# Side-chain substitutions in a nanobody against the Doc toxin

The target is Doc (death on curing), the toxin of a bacterial toxin–antitoxin pair. The site is a largely helical surface where hydrophobic side chains lie among many acidic ones and an arginine.

Target sequence: MILVWLPSADVTRYLQLDYIANDNPLAAIEQDIEIENQVDLLLEQPNMGRPGRVVTTRELVIGRTSFIVAYRIKNQRIEILRVLHGSQQWPKNMKAMLEVPKIDLQ

Starting nanobody: QVQLVESGGGMVQPGGSLRLSCAASGFTVSSSSMSWVRRAPGKGPEWVSYISSGIGFKLYADSVKGRFTISRDNAKNTLYLQMNSLKPEDTALYYCARPMPSRFSKGYWGQGTQVTVSS

Structure prediction before any mutation:
Amino acid sequence: MILVWLPSADVTRYLQLDYIANDNPLAAIEQDIEIENQVDLLLEQPNMGRPGRVVTTRELVIGRTSFIVAYRIKNQRIEILRVLHGSQQWPKNMKAMLEVPKIDLQ
Amino acid sequence: QVQLVESGGGMVQPGGSLRLSCAASGFTVSSSSMSWVRRAPGKGPEWVSYISSGIGFKLYADSVKGRFTISRDNAKNTLYLQMNSLKPEDTALYYCARPMPSRFSKGYWGQGTQVTVSS
Repeated sequence: MILVWLPSADVTRYLQLDYIANDNPLAAIEQDIEIENQVDLLLEQPNMGRPGRVVTTRELVIGRTSFIVAYRIKNQRIEILRVLHGSQQWPKNMKAMLEVPKIDLQ
Repeated sequence: QVQLVESGGGMVQPGGSLRLSCAASGFTVSSSSMSWVRRAPGKGPEWVSYISSGIGFKLYADSVKGRFTISRDNAKNTLYLQMNSLKPEDTALYYCARPMPSRFSKGYWGQGTQVTVSS
């Protein structure tokens, strides 16, 4: 089983961390390390997340943060779909889950 | 057996440049978050720069922003810190790190490479 970060997850991870880093860069680093370490545990326990709000997805609550990682298990792959803040409005369906936000990089 | 070996330090005049290297073995640099940390004489550790795993989200301390650039070369399994417009305040022992949660405690560290900026 392999673990893959899809573009929607990479970009949302970036946006969440960039938002935090504007005020507290060290907090952004600490939370990114929590995301990385806890998502990597899915390689050993793919089903440790809860059944997700979107059909076919699972949700991993990232301890010590307010983040939830949406993922799915497909064809021997753990696909990381999106990094979400627990207080934000949840994607309605898989299309919204896979949508890649626009990045305005200077 | 994770190993991190820093190199590229040296003595340089103010306004000069240096490129630090961190050769990694025992893990793949692109699959782990990485940091540069420095320790000036008589001071505790100061975080300098961070690069996330995957797409490489980069962060810099305010004191080095615009002057330093973190990067990696996945083919050589090596992390870099390009340091431009060096100031005497940048004098320190520089470490690359694969930090664990808990504010730089309990991670993998190299031996460090000395950077000295003086007239």

Every structure and outcome here is a computational prediction, and no binding has been measured. Each mutant is made from and compared with the parent sequence, the best design up to that point. Numbering runs sequentially along each chain and follows no antibody scheme.

## 1. Ser31Arg

Ser31Arg, in CDR1, is predicted to leave binding about the same. Serine only grazes the target's Glu36, and arginine merely adds a glancing contact with target Leu3. The new charge finds no salt bridge despite the acidic surface, and the parent sequence is kept.

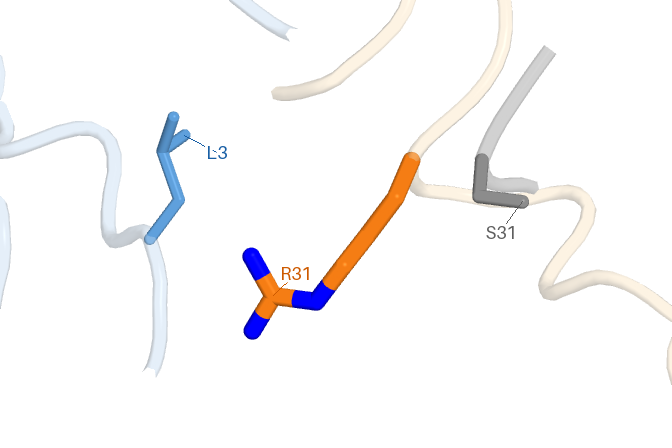
Ser31Arg near Leu3, with the old side chain in gray, the new one in orange and the target residue in blue. Throughout, dashed lines are the polar contacts of just the one model drawn; only those that persist from model to model count as bonds in the text.

## 2. Ser33Phe and Pro101Arg

Combining Ser33Phe in CDR1 with Pro101Arg in CDR3 is expected to reduce affinity. In the parent sequence, Ser33 makes a backbone hydrogen bond to target Glu36, and Pro101 rests against target Ile33 and Glu34. The mutant cannot be placed reliably, so crowding by the larger side chains is only a guess. Neither is kept.

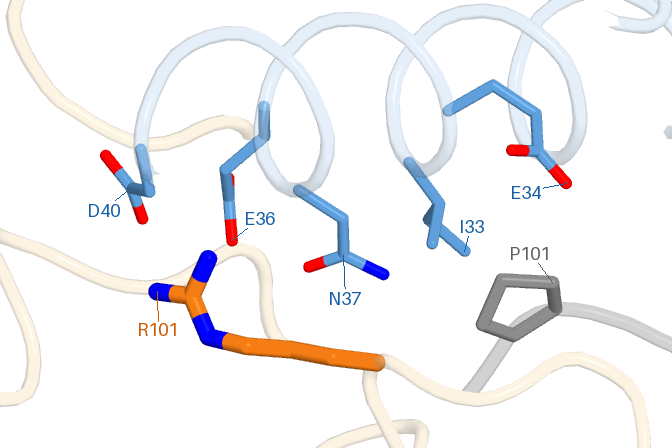
Pro101Arg, overlaid on the parent's pose, with target Ile33, Glu34, Glu36, Asn37 and Asp40.

## 3. Ser53Asn and Ile55Glu

The CDR2 pair Ser53Asn and Ile55Glu is computed to be unfavorable and is dropped. The binder's Ser53 normally hydrogen-bonds to target Arg13 and Glu36, while its Ile55 lies against target Asp10. A glutamate beside that aspartate could be repelled, but the mutant's position is too uncertain to tell.

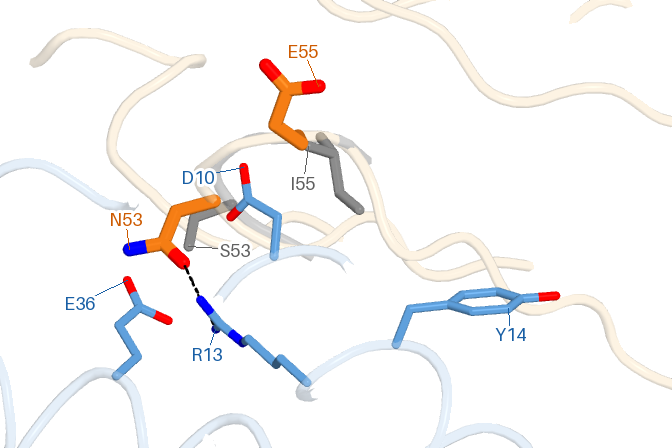
Ser53Asn and Ile55Glu with target Asp10, Arg13, Tyr14 and Glu36.

## 4. Pro101Asp

With Pro101Asp in CDR3, the nanobody is expected to be a stronger binder. Proline's packing against target Ile33 and Glu34 gives way to a light touch on Ile33, while the neighboring binder residue, Ser102, settles against target Glu30.

Aspartate's own contacts do not explain the gain. Proline restricts the backbone, so replacing it may let the loop sit more comfortably. This mutant becomes the parent sequence.

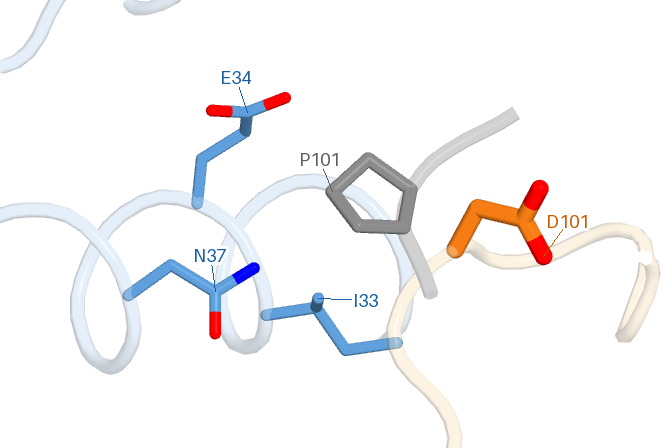
Pro101Asp with target Ile33, Glu34 and Asn37.

## 5. Ser32Lys and Ser53Trp

Together, Ser32Lys in CDR1 and Ser53Trp in CDR2 are predicted to stabilize the complex. Where Ser32 only brushes target Glu36, the long, positive lysine reaches target Asp40 to form a salt bridge. Tryptophan trades serine's hydrogen bonds for broad packing against target Trp5, Arg13, Asp32, Ile35 and Glu36, plus a backbone hydrogen bond to Arg13.

Nearby, binder Ser52 gains hydrogen bonds to target Arg13 and Asp32, and binder Ile55 meets the same arginine. Either substitution could be responsible, and both are carried forward.

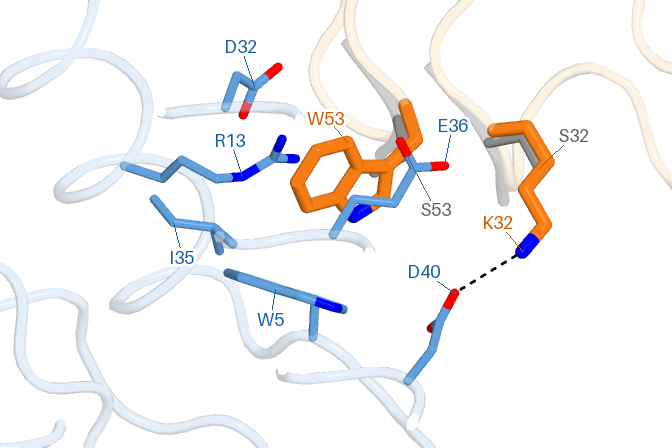
Ser32Lys and Ser53Trp with target Trp5, Arg13, Asp32, Ile35, Glu36 and Asp40.

## 6. Pro99Met and Ser102Tyr

The mutant carrying Pro99Met and Ser102Tyr in CDR3 is predicted to bind worse. The larger side chains find no new partners, with position 99 still on target Ile33 and position 102 on target Glu30. Meanwhile, the binder's Ser52, Trp53 and Ile55 lose contact with target Asp32, Ile35 and Arg13, respectively. Bulk in CDR3 may unsettle CDR2, and the parent sequence stands.

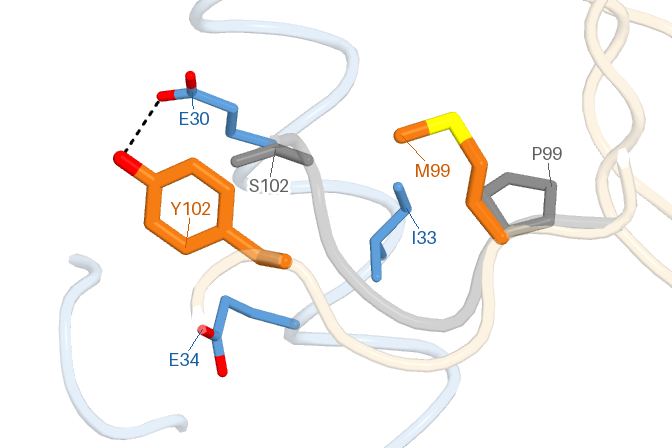
Pro99Met and Ser102Tyr with target Glu30, Ile33 and Glu34, the old binder overlaid on the new pose.

## 7. Tyr50Phe

Tyr50Phe, in CDR2, is predicted to destabilize the complex. The ring still meets target Ile29 but no longer packs against or hydrogen-bonds to target Asp32. Binder Ser52 also loses its bonds to target Arg13 and Asp32. Since only a hydroxyl is removed, that group probably helps organize the local polar network. Tyrosine stays.

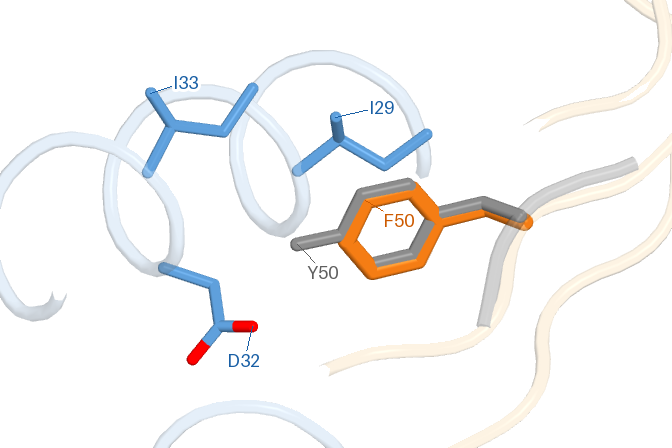
Tyr50Phe with target Ile29, Asp32 and Ile33.

## 8. Lys32His and Ser52Arg

Lys32His in CDR1 with Ser52Arg in CDR2 is expected to reduce affinity sharply. Histidine gives up the salt bridge to target Asp40 and finds no lasting partner. Arginine replaces serine's hydrogen bonds with a salt bridge to target Asp10 and a bond to its backbone, but brings positive charge close to target Arg13. Binder Trp53 also loses part of its packing.

A new salt bridge apparently cannot offset these costs, and neither substitution is kept.

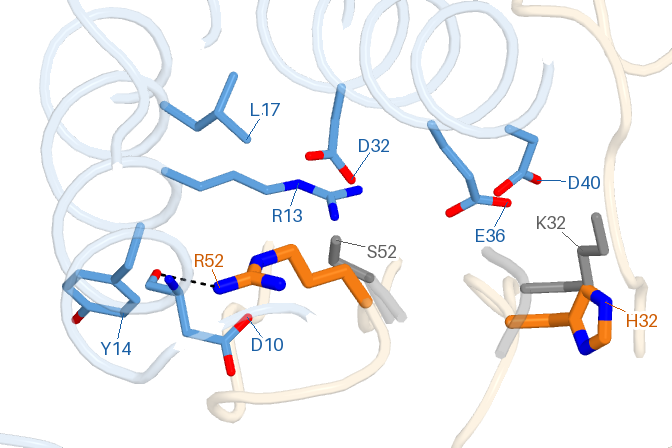
Lys32His and Ser52Arg with target Asp10, Arg13, Tyr14, Leu17, Asp32, Glu36 and Asp40.

## 9. Ser33Val and Trp53Ser

Ser33Val in CDR1 with Trp53Ser in CDR2 is expected to enhance affinity. Valine keeps the backbone hydrogen bond to target Glu36 and replaces serine's side-chain bond with packing. The restored Ser53 gives up tryptophan's broad contact and again hydrogen-bonds to target Arg13 and Glu36. Binder Ile55 exchanges target Arg13 for Val11, and binder Phe57 gains target Ala21.

A smaller residue at 53 may let CDR2 sit closer to these nonpolar partners, though the substitutions' effects cannot be separated. Both enter the parent sequence.

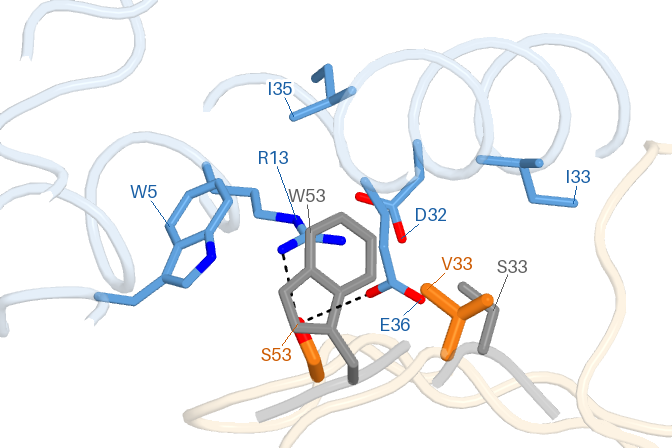
Ser33Val and Trp53Ser with target Trp5, Arg13, Asp32, Ile33, Ile35 and Glu36.

## 10. Ile55Gln and Gly56Val

In CDR2, Ile55Gln plus Gly56Val is computed to be strongly unfavorable. Isoleucine covers target Asp10, Val11 and Tyr14, whereas the polar glutamine makes no persistent contact. Valine presses on target Tyr14, which glycine only skims, but binder Phe57 loses target Asp18. Lost hydrophobic packing, lost glycine flexibility or both could account for the result. The parent sequence is unchanged.

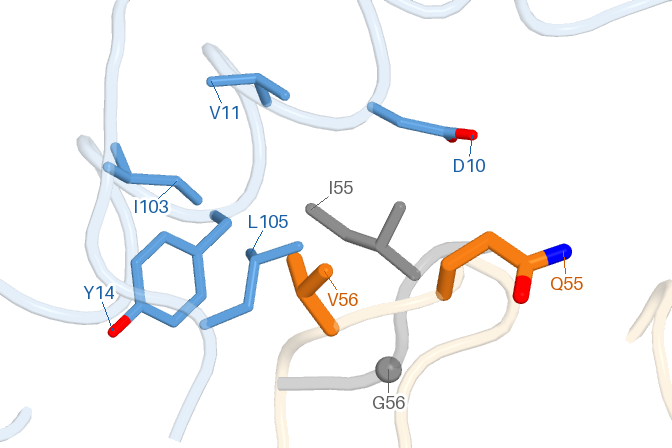
Ile55Gln and Gly56Val with target Asp10, Val11, Tyr14, Ile103 and Leu105.

## 11. Ser53Glu and Gly56Ala

A nanobody with Ser53Glu and Gly56Ala in CDR2 is expected to be a much weaker binder. In place of serine's hydrogen bonds, glutamate forms a salt bridge with target Arg13 and a hydrogen bond to target Trp5. It also sits near the target's Glu36 and Asp40, where repulsion plausibly outweighs those gains.

Alanine, like glycine, hardly reaches target Tyr14, and the binder's Ile55 and Phe57 lose target Tyr14 and Ala21, respectively. The pair is dropped.

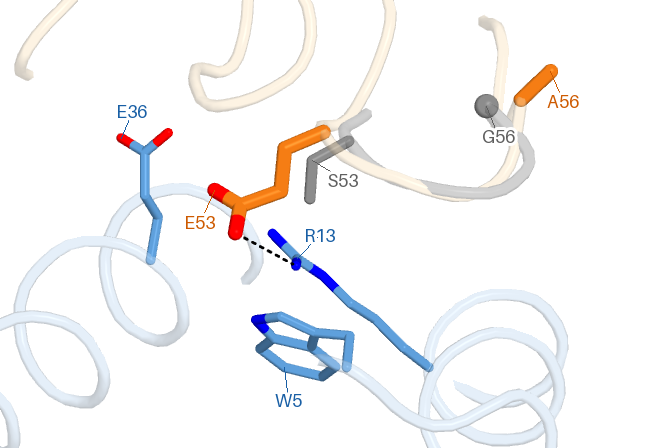
Ser53Glu and Gly56Ala with target Trp5, Arg13 and Glu36.

## 12. Val33Ser and Ser102Tyr

Pairing Val33Ser in CDR1 with Ser102Tyr in CDR3 is predicted to destabilize the complex. Serine swaps valine's packing for side-chain hydrogen bonds to target Asp32 and Glu36, while tyrosine simply maintains the contact with target Glu30. Binder Ser52 loses its bonds to target Arg13 and Asp32, which may cancel the polar gains. Either substitution could be at fault, and neither is retained.

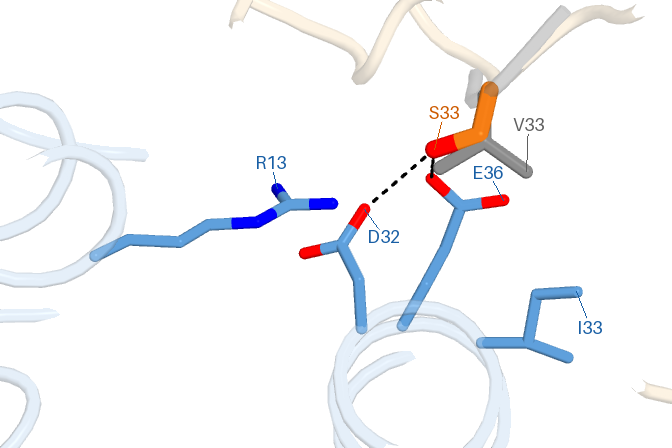
Val33Ser with target Arg13, Asp32, Ile33 and Glu36.

## 13. Ser52Asp

The CDR2 mutant Ser52Asp is predicted to bind worse. Serine's hydroxyl can donate and accept hydrogen bonds, and it links the target's oppositely charged Arg13 and Asp32. Aspartate forms a salt bridge with the first but puts negative charge beside the second. Arginine in mutant 8 has the mirror-image problem, suggesting that this spot suits a neutral residue. Ser52 stays.

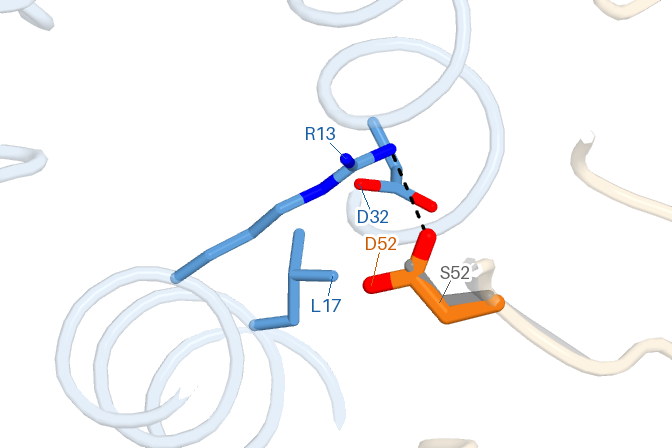
Ser52Asp with target Arg13, Leu17 and Asp32.

## 14. Phe57Ile and Leu59Asp

Phe57Ile and Leu59Asp, both in CDR2, are together expected to reduce affinity greatly. In the parent sequence, Phe57 spreads over target Tyr14, Leu17, Asp18 and Ala21, and Leu59 over target Ala21, Pro25 and Ile29. No dependable arrangement emerges for the mutant, so its contacts are unknown. Losing the ring and adding a charge probably suit this mostly nonpolar patch poorly, and both substitutions are discarded.

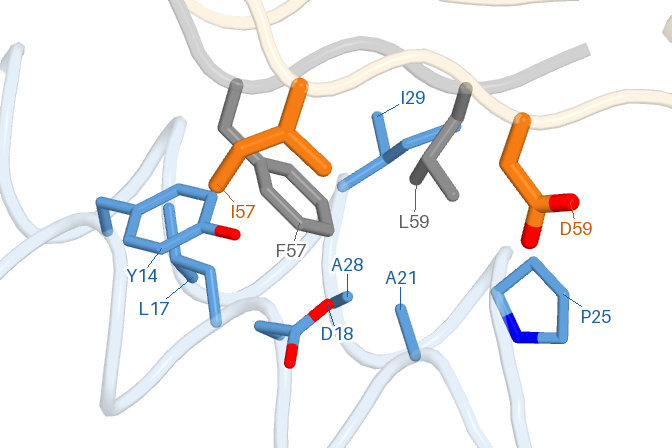
Phe57Ile and Leu59Asp with target Tyr14, Leu17, Asp18, Ala21, Pro25, Ala28 and Ile29.

## 15. Lys32Gln and Phe57Asn

The combination of Lys32Gln in CDR1 and Phe57Asn in CDR2 is computed to be unfavorable. Neutral glutamine loses lysine's salt bridge and only grazes target Glu36 and Asp40. Asparagine still meets target Tyr14 and Leu17, and hydrogen-bonds to the backbone of that tyrosine, but covers less surface than phenylalanine. The binder's Ser52 and Leu59 also lose target Arg13 and Pro25, respectively. Lost charge pairing and lost packing may each contribute, and the parent sequence stands.

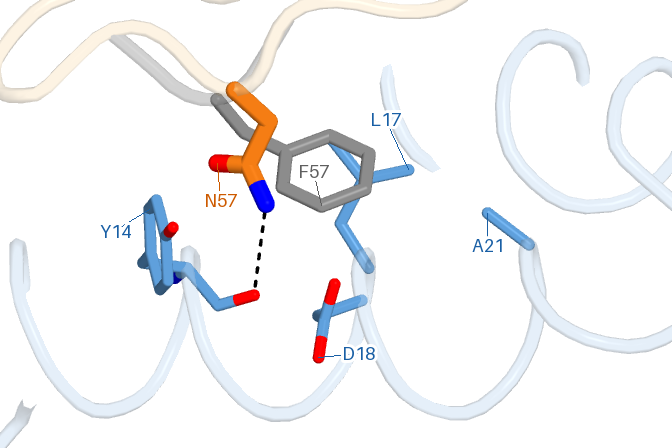
Phe57Asn with target Tyr14, Leu17, Asp18 and Ala21.

## 16. Val33Asn and Ile55Ser

With Val33Asn in CDR1 and Ile55Ser in CDR2, the nanobody is predicted to bind far worse. Asparagine preserves valine's contacts with target Glu36 and adds hydrogen bonds to target Arg13 and Asp32. Serine, however, abandons isoleucine's packing on target Asp10, Val11 and Tyr14, and the binder's Tyr50 and Ser53 lose target Ile33 and Glu36, respectively. As in mutant 10, a polar residue at 55 is a likely but unproven cause. Neither substitution is kept.

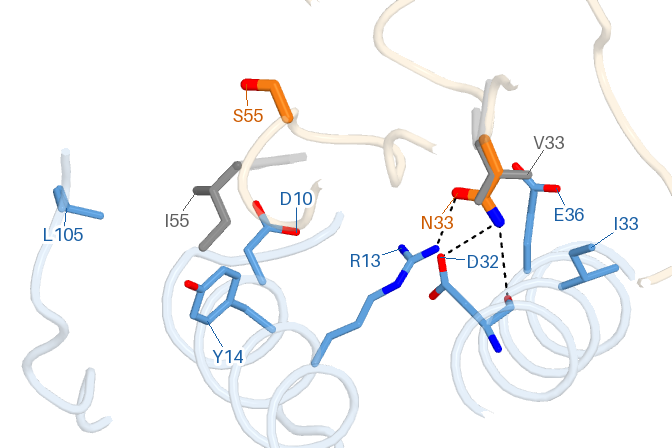
Val33Asn and Ile55Ser with target Asp10, Arg13, Tyr14, Asp32, Ile33, Glu36 and Leu105.

## 17. Tyr50His and Asp101Gly

Tyr50His in CDR2 with Asp101Gly in CDR3 is predicted to destabilize the complex severely. Histidine retains the contact with target Ile29 and the hydrogen bond to target Asp32, but loses tyrosine's packing on target Asp32 and Ile33. Glycine, like aspartate, makes only faint contact. The binder's Ser53 and Leu59 lose target Glu36 and Pro25, respectively. The smaller ring or a more flexible CDR3 could be responsible, and the parent sequence is kept.

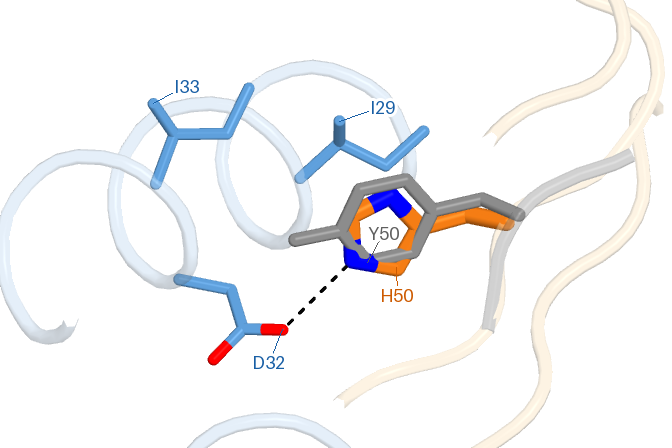
Tyr50His with target Ile29, Asp32 and Ile33.

## The best design and what Doc favors

The best design is mutant 9, which differs from the start by Ser32Lys, Ser33Val and Pro101Asp. It is predicted to bind far better than the starting nanobody, and its interface is modelled with confidence.

Final sequence: QVQLVESGGGMVQPGGSLRLSCAASGFTVSSKVMSWVRRAPGKGPEWVSYISSGIGFKLYADSVKGRFTISRDNAKNTLYLQMNSLKPEDTALYYCARPMDSRFSKGYWGQGTQVTVSS

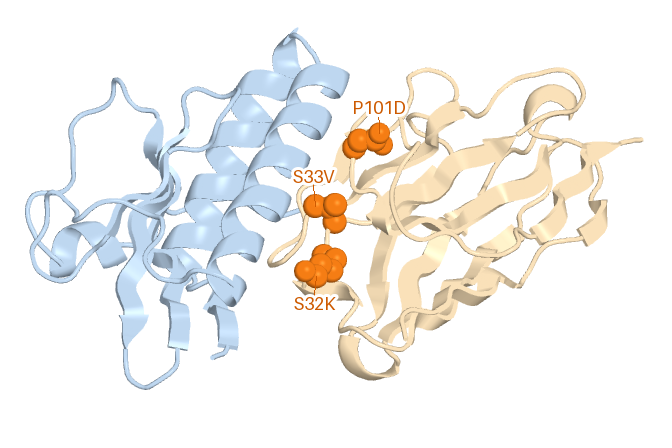
The final complex, with the target in pale blue, the binder in pale orange and side chains that differ from the start as orange spheres.

The predictions favor a binder whose CDR2 carries most of the interface. Its hydrophobic Ile55, Phe57 and Leu59, helped by framework Trp47, cover the target surface around Val11, Tyr14, Leu17, Ala21 and Ile29. Tyrosine at binder position 50 supplies a ring for packing and a hydroxyl for target Asp32. Small, neutral serines at 52 and 53 link target Arg13 to its acidic neighbors, although tryptophan is also accommodated at 53.

In CDR1, the favored design offers Lys32 to target Asp40 and Val33 to target Glu36, though neither is tested alone. In CDR3, aspartate is preferred to proline at 101, while Pro99, the Met100 backbone and Ser102 meet target Ile33, Asn37 and Glu30, respectively.

With the caution that most evidence comes from paired substitutions, the predictions disfavor charges at binder positions 52 and 53, polar residues at 55, 57 and 59, and extra bulk at 56, 99 and 102. A new salt bridge or hydrogen bond is not expected to help when it brings like charges together or comes at the cost of hydrophobic packing.